The target, a bacterial RES domain-containing protein: MLFWRICREGQQELDGEGARLYGGRWNSEGVPVVYTSSTLALAALEFLVHVDIEDVPNDLVALGLEVPDDAGVKIVVVNDLPGDWIQLPDHPACARIGDEWAAEGTALLLRVPSAVVPEESNLLINPDHPRAGDVVVAFVRPFAFDSRLL

The starting design, a 90-residue minibinder: HDEDEDGMQTVTITFTDPDGEEHTLTIEVPADADWEDIFAEAFAALEADPDFDAERAKEVEIFDADGKLLFLARAVGGRPLADYLDLRLR

The predicted pose of the binder on its target:
């Protein structure tokens, strides 16, 4: 299965360090998580909503990540979430779910709805899972947003 | 494409053939070439190389003059390298 991550060229490690340092919608600070998306287009939208347009880096890369087809996955559907789960600041129920998944350590992946496009999924990888080493970077290239988006 | 005011840069391409042997190619491109132009020249050089076969090769990497990775494709997950090469920009 192929998943997508957009990051700065210096942040290509699959160690979940950014999420560990700063937290995210689905993890508390101190919990390492690798955030990926089911498509490159969704990864681009997820990146763009988290930066001011004037601050978009010029050293972005697209990573294609190959995960074994037999990887364990826990699935979160919108019906499992509070009605206001998309809120800002991030809803604490989301981080609770992600933190519990990471602490349990049974599934390599957590599939969550996108707050940007709720009909689509983001895929979280637990870098501390025993099978995290089976995730392979299969594709890397430079990434730039179309200038009409900026 | 000689860019005299910016000069030239050497781009390194490596690929792994079906026997697992690593091959290295170099190309010269203008120092101010964008990565799309670099990739166009690099993939042309690969396609011209008699040892390169996108259906059977295991890996391709492209590096800039400073040794920074610009491009990677690996034949993993039961997909031939050619399937990953379709994901590149032209």
């Amino acid at each position: 299965m192929l998943f997508w991550r957009i990051c700065r060229e210096g942040q290509q490690e699959l160690d979940g360090e950014g999420a560990r340092l700063y937290g995210g919608r689905w993890n508390s600070e101190g919990v390492p998580v690798v955030y990926t998306s089911s498509t490159l287009a969704l990864a681009a939208l997820e990146f763009l909503v988290h930066v001011d347009i004037e601050d978009v880096p010029n050293d972005l890369v697209a990573l294609g990540l190959e995960v074994p087809d037999d990887a364990g996955v826990k699935i979160v559907v919108v019906n499992d979430l509070p009605g206001d789960w998309i809120q800002l600041p991030d809803h604490p129920a989301c981080a609770r779910i992600g933190d519990e998944w990471a602490a349990e350590g049974t599934a390599l992946l957590l599939r969550v709805p996108s707050a940007v496009v709720p009909e689509e999924s983001n895929l979280l990888i637990n870098p501390d899972h025993p099978r995290a080493g089976d995730v392979v970077v299969a594709f890397v290239r430079p990434f730039a947003f179309d200038s009409r988006l900026l | 494409h000689d860019e005299d005011e910016d000069g030239m840069q050497t781009v390194t391409i490596t690929f792994t053939d079906p026997d697992g042997e690593e091959h290295t190619l170099t190309i010269e491109v203008p120092a101010d070439a964008d990565w799309e132009d670099i990739f166009a020249e690099a993939f042309a050089a690969l396609e011209a190389d008699p040892d390169f076969d996108a259906e059977r090769a295991k890996e391709v990497e492209i590096f800039d003059a400073d040794g920074k990775l610009l491009f990677l494709a690996r034949a993993v997950g039961g997909r031939p390298l050619a399937d990953y090469l379709d994901l590149r920009l032209r």

The site centred on the target strand from V136 to P142, flanked by target L2, W4, E9 and E66. The binder's fourth strand paired with it through backbone hydrogen bonds, from L72 to target V140 and from R74 to target A138. Binder K68 and R79 formed salt bridges with target E9 and E66, respectively. Below, residues belong to the binder unless marked as the target's.

All structures and binding effects here were computed, and none was measured experimentally. Each mutant was built on, and compared with, the best design so far, called the parent sequence.

## Mutant 1

With L70I and F71R, computed binding went down sharply. In the fourth strand, F71 had rested against target F139 and R141, while L70 only grazed the site. The mutant could not be placed reliably, so repulsion between the new arginine and target R141 remained a conjecture.

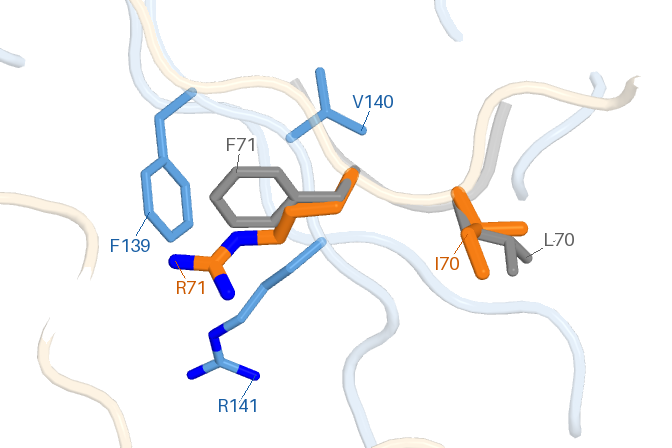
F71R and L70I beside target F139, V140 and R141, with old side chains gray, new ones orange and target residues blue. These views use one predicted model apiece and draw its polar contacts as dashes; the description keeps to bonds found in a majority of the models.

## Mutant 2

The triple substitution F71Y, L72F and A73Q was far inferior by the score. Y71 kept target F139 but lost target R141. F72 and Q73 added packing, yet R74 lost its hydrogen bond to the backbone of target V137. Three larger side chains may have disturbed the strand pairing.

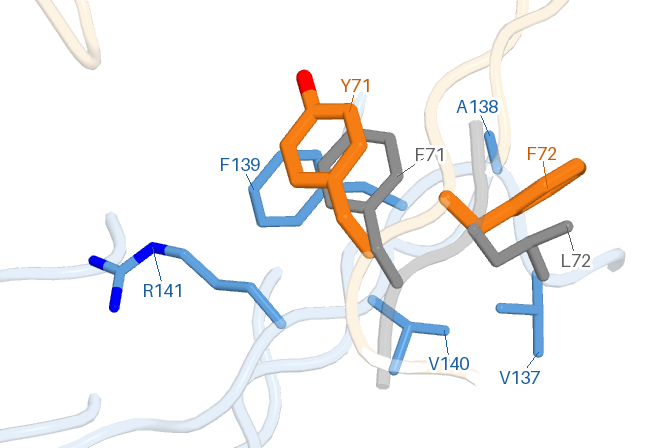
L72F and F71Y along target V137 to R141.

## Mutant 3

P18A with Y84L improved the modelled interface and became the parent sequence. Loop position 18 had no lasting contact. In the third helix, Y84 had lain against target L2, A138 and F139, which leucine merely brushed, while R74 gained packing against target A138. Perhaps removing the ring let the strand settle, though neither substitution was tested alone.

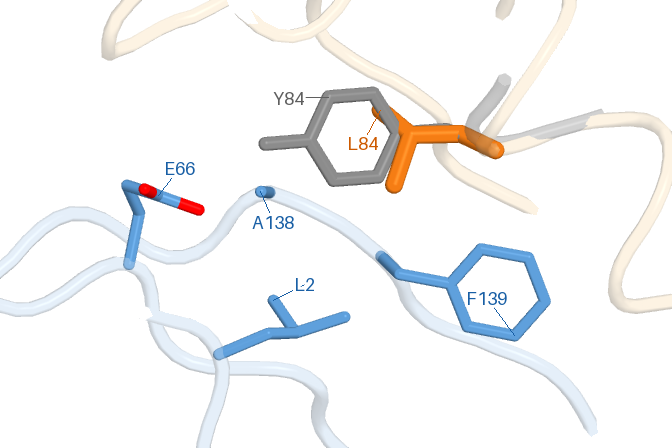
Y84L near target L2, E66, A138 and F139.

## Mutant 4

E5P and G20D left computed binding essentially unchanged and were not kept. Neither position, in the first helix and second strand respectively, engaged the target before or after.

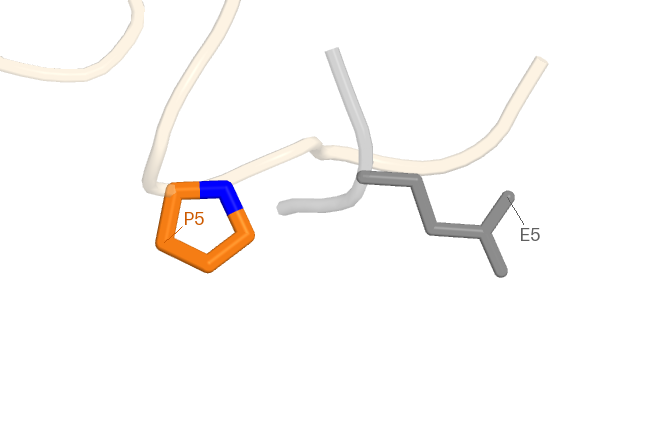
E5P, with the old binder overlaid on the new pose and no target residue nearby.

## Mutant 5

Combining F71A with L84I was predicted to impair binding. Alanine gave up the ring's contact with target F139. I84 and R88 now met that residue, but apparently these contacts could not replace an aromatic partner.

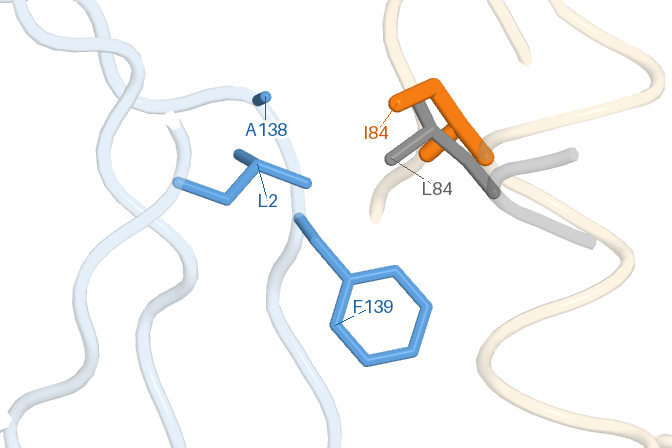
L84I beside target L2, A138 and F139.

## Mutant 6

The modelled interface deteriorated with W35D and G77A. Position 35, in the second helix, still touched target P142, but a carboxylate probably suited proline's nonpolar ring less than an indole did. Loop residue A77 also lost glycine's glancing contact with target E66, so either change could have mattered.

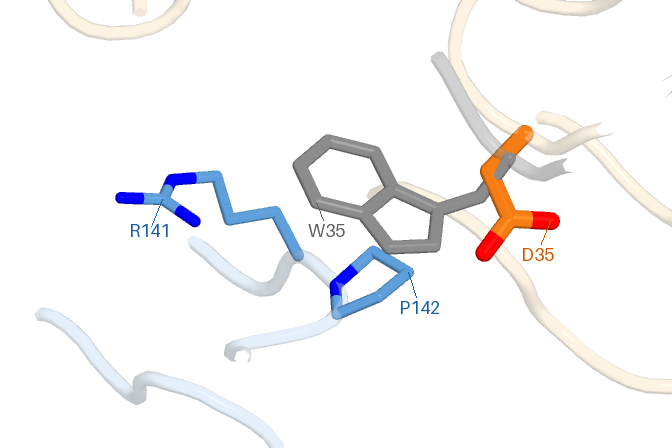
W35D next to target R141 and P142.

## Mutant 7

L72V plus R74D sent computed binding steeply down. The hydrogen bonds between backbones survived, but the shorter valine no longer reached target V137. Aspartate lost arginine's hydrogen bond to that residue's backbone and its packing on target A138. Strand pairing alone seemed insufficient without side chains reaching across it.

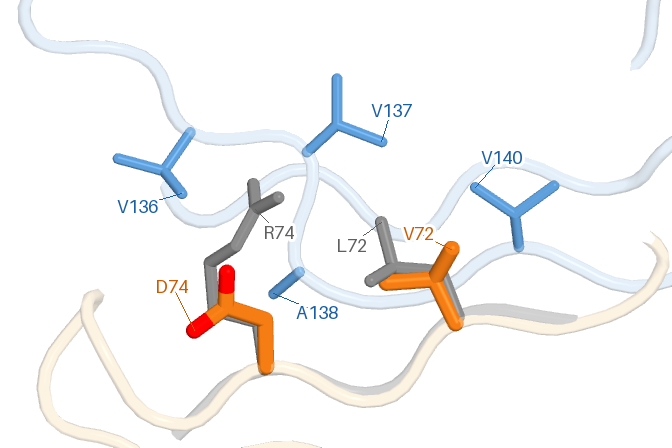
L72V and R74D against target V136, V137, A138 and V140.

## Mutant 8

T24V with T26E was level with the parent sequence by the score and was set aside. These second-strand positions made no persistent target contact in either form.

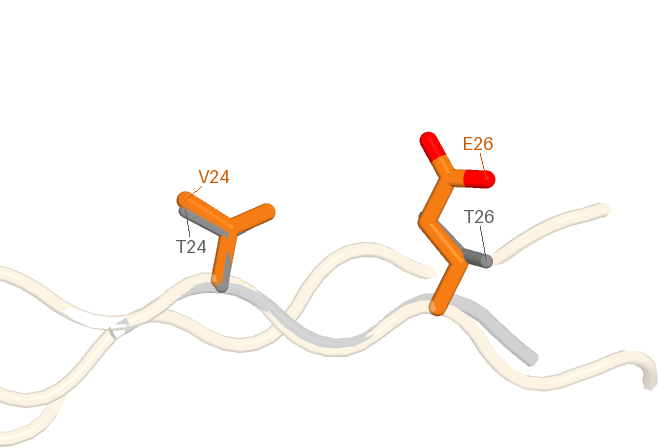
T24V and T26E, with no target residue close enough to show.

## Mutant 9

L72W and R74L were predicted to impair binding severely. Again the backbones stayed paired, while both contacts with target V137 and the packing of position 74 on target A138 disappeared. Hydrophobic bulk did not replace them: leucine has no side-chain donor, and tryptophan was presumably a poor match in shape.

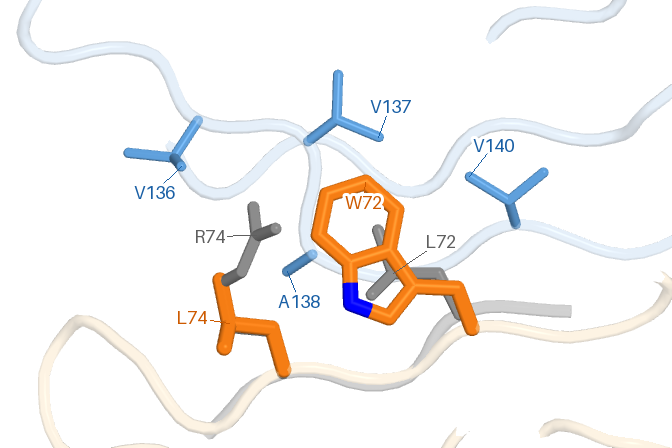
L72W and R74L facing target V136, V137, A138 and V140.

## Mutant 10

The combination of T16I, F43K and D51N was superior by the score and became the parent sequence. None of these positions, in the first strand, second helix and a loop, held a target contact. Elsewhere, L89 settled onto target L2 and W4 and W35 reached target R141, while F39, R74 and L87 each lost some packing. The effect was presumably indirect, and the contacts did not reveal which substitution caused it.

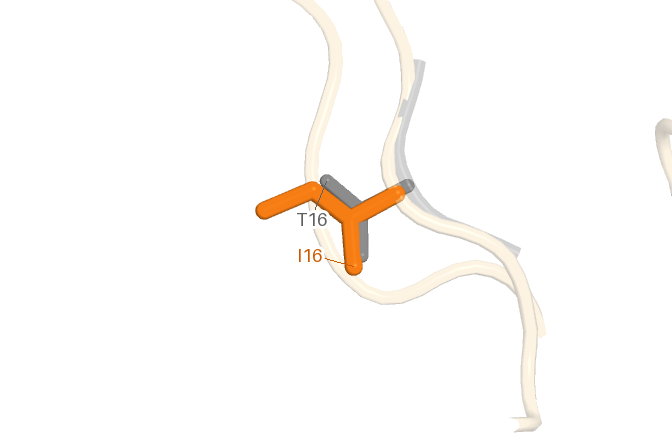
T16I, with no target residue within range.

## Mutant 11

Computed binding held steady with D66N, L69F and R88N, so the parent sequence stayed. Among these loop residues, F69 gained packing on target V140, N88 hydrogen-bonded to target R141, and N66 remained unengaged. Possibly offsetting the gains, K68 lost packing on target E9, and L89 left target L2 and W4.

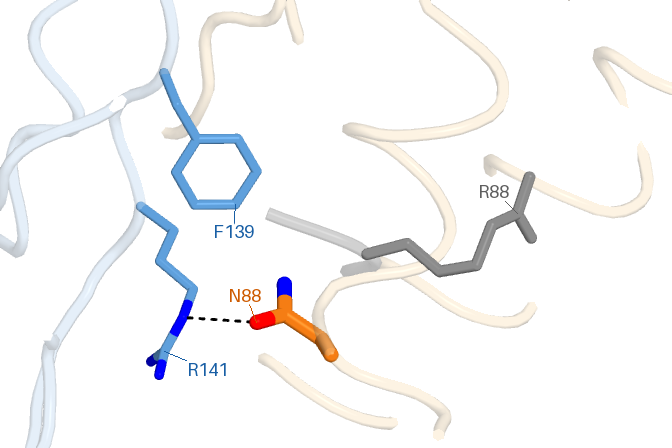
R88N near target F139 and R141, with the old binder overlaid on the new pose.

## Mutant 12

L69F and R88N by themselves also left the modelled interface about as good as before, and were not retained. The same contacts were traded, suggesting that D66N had contributed little.

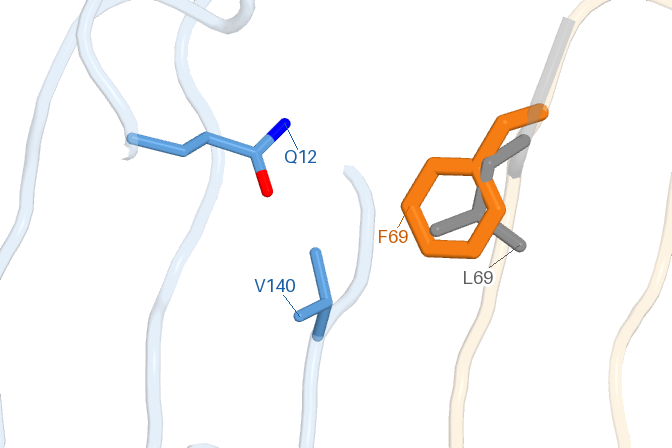
L69F beside target Q12 and V140.

## Mutant 13

When L69F was paired with F71Y, computed binding went down. F69 again met target V140, and Y71 touched both target F139 and R141. Since L69F had been tolerated alongside R88N, tyrosine was the likelier cause. Its hydroxyl may have been costly to bury, though the contacts did not establish that.

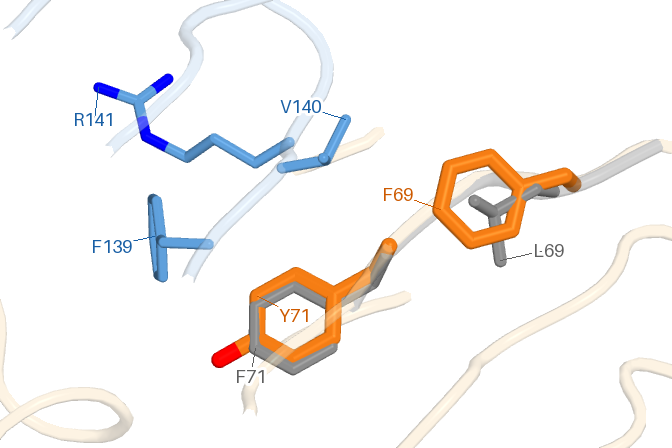
F71Y and L69F along target F139, V140 and R141.

## Mutant 14

F39Y with D86A was inferior by the score. Neither helical position had a stable target contact before or after. L89 came away from target L2 and W4 as L87 took up the latter, a possible indirect cost with no evident cause.

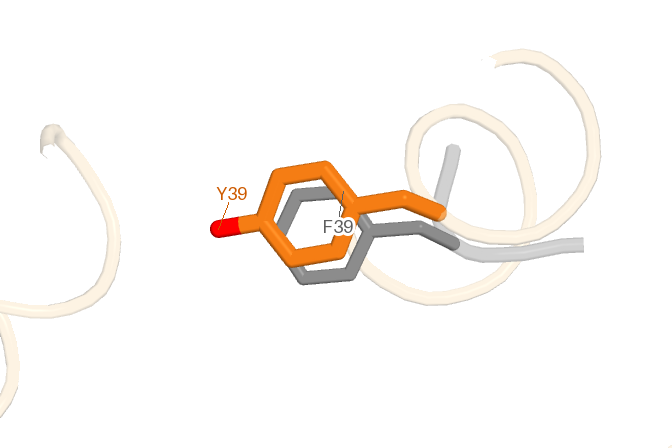
F39Y, with no target residue near enough to draw.

## Mutant 15

With L70Q and R74Y, the modelled interface deteriorated greatly. L70 had skimmed target V140 to P142, and R74 had hydrogen-bonded to target V137 and A138. No dependable binding mode emerged, so the new contacts were unknown, although the result echoed the earlier replacements of R74.

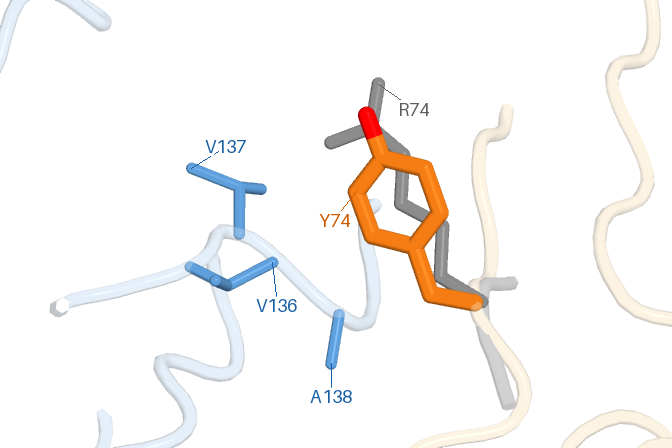
R74Y near target V136, V137 and A138, with the mutant superposed on the earlier design's pose.

## Mutant 16

G77S, R79S and L84A together were predicted to impair binding greatly. S77 still grazed target E66, and A84 still touched target F139. In the loop, however, S79 lost arginine's salt bridge to target E66 and its packing on target L2. That was the most plausible cause, though L89 also left target L2.

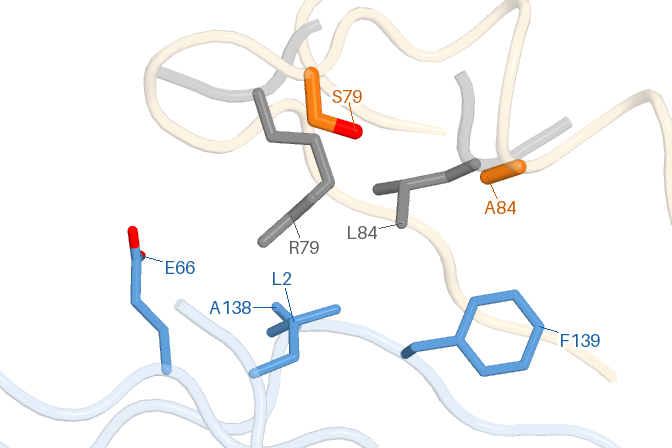
L84A and R79S beside target L2, E66, A138 and F139.

## The final design

The best design was mutant 10, carrying T16I, P18A, F43K, D51N and Y84L. It was far superior to the start by the score, and its interface was predicted with confidence.

Its sequence: HDEDEDGMQTVTITFIDADGEEHTLTIEVPADADWEDIFAEAKAALEADPNFDAERAKEVEIFDADGKLLFLARAVGGRPLADLLDLRLR

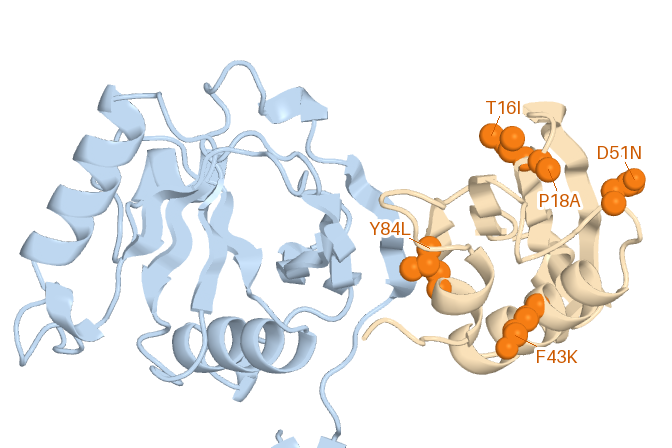
The final complex, with the target pale blue, the binder pale orange and side chains that differ from the start as orange spheres.

## What this target wants

The predictions favored a binder strand paired with target A138 and V140, carrying phenylalanine at 71 against target F139, leucine at 72 over target V140, and arginine at 74 to reach the backbone of target V137. Around it, they favored W35 on target P142 and R79 opposite target E66. Leucine at 84, joined by L87 and L89, covered the hydrophobic patch of target L2, W4 and F139. Those last two leucines, like K68 opposite target E9, were never varied.

The predictions disfavored mutants that replaced F71, L72 or R74, even conservatively, put an acid at 35, or shortened R79. Both mutants altering L70 also fared poorly, as did F39Y with D86A. Because substitutions always came in groups, these preferences were inferences. Added peripheral contacts brought no predicted gain when others were lost in exchange.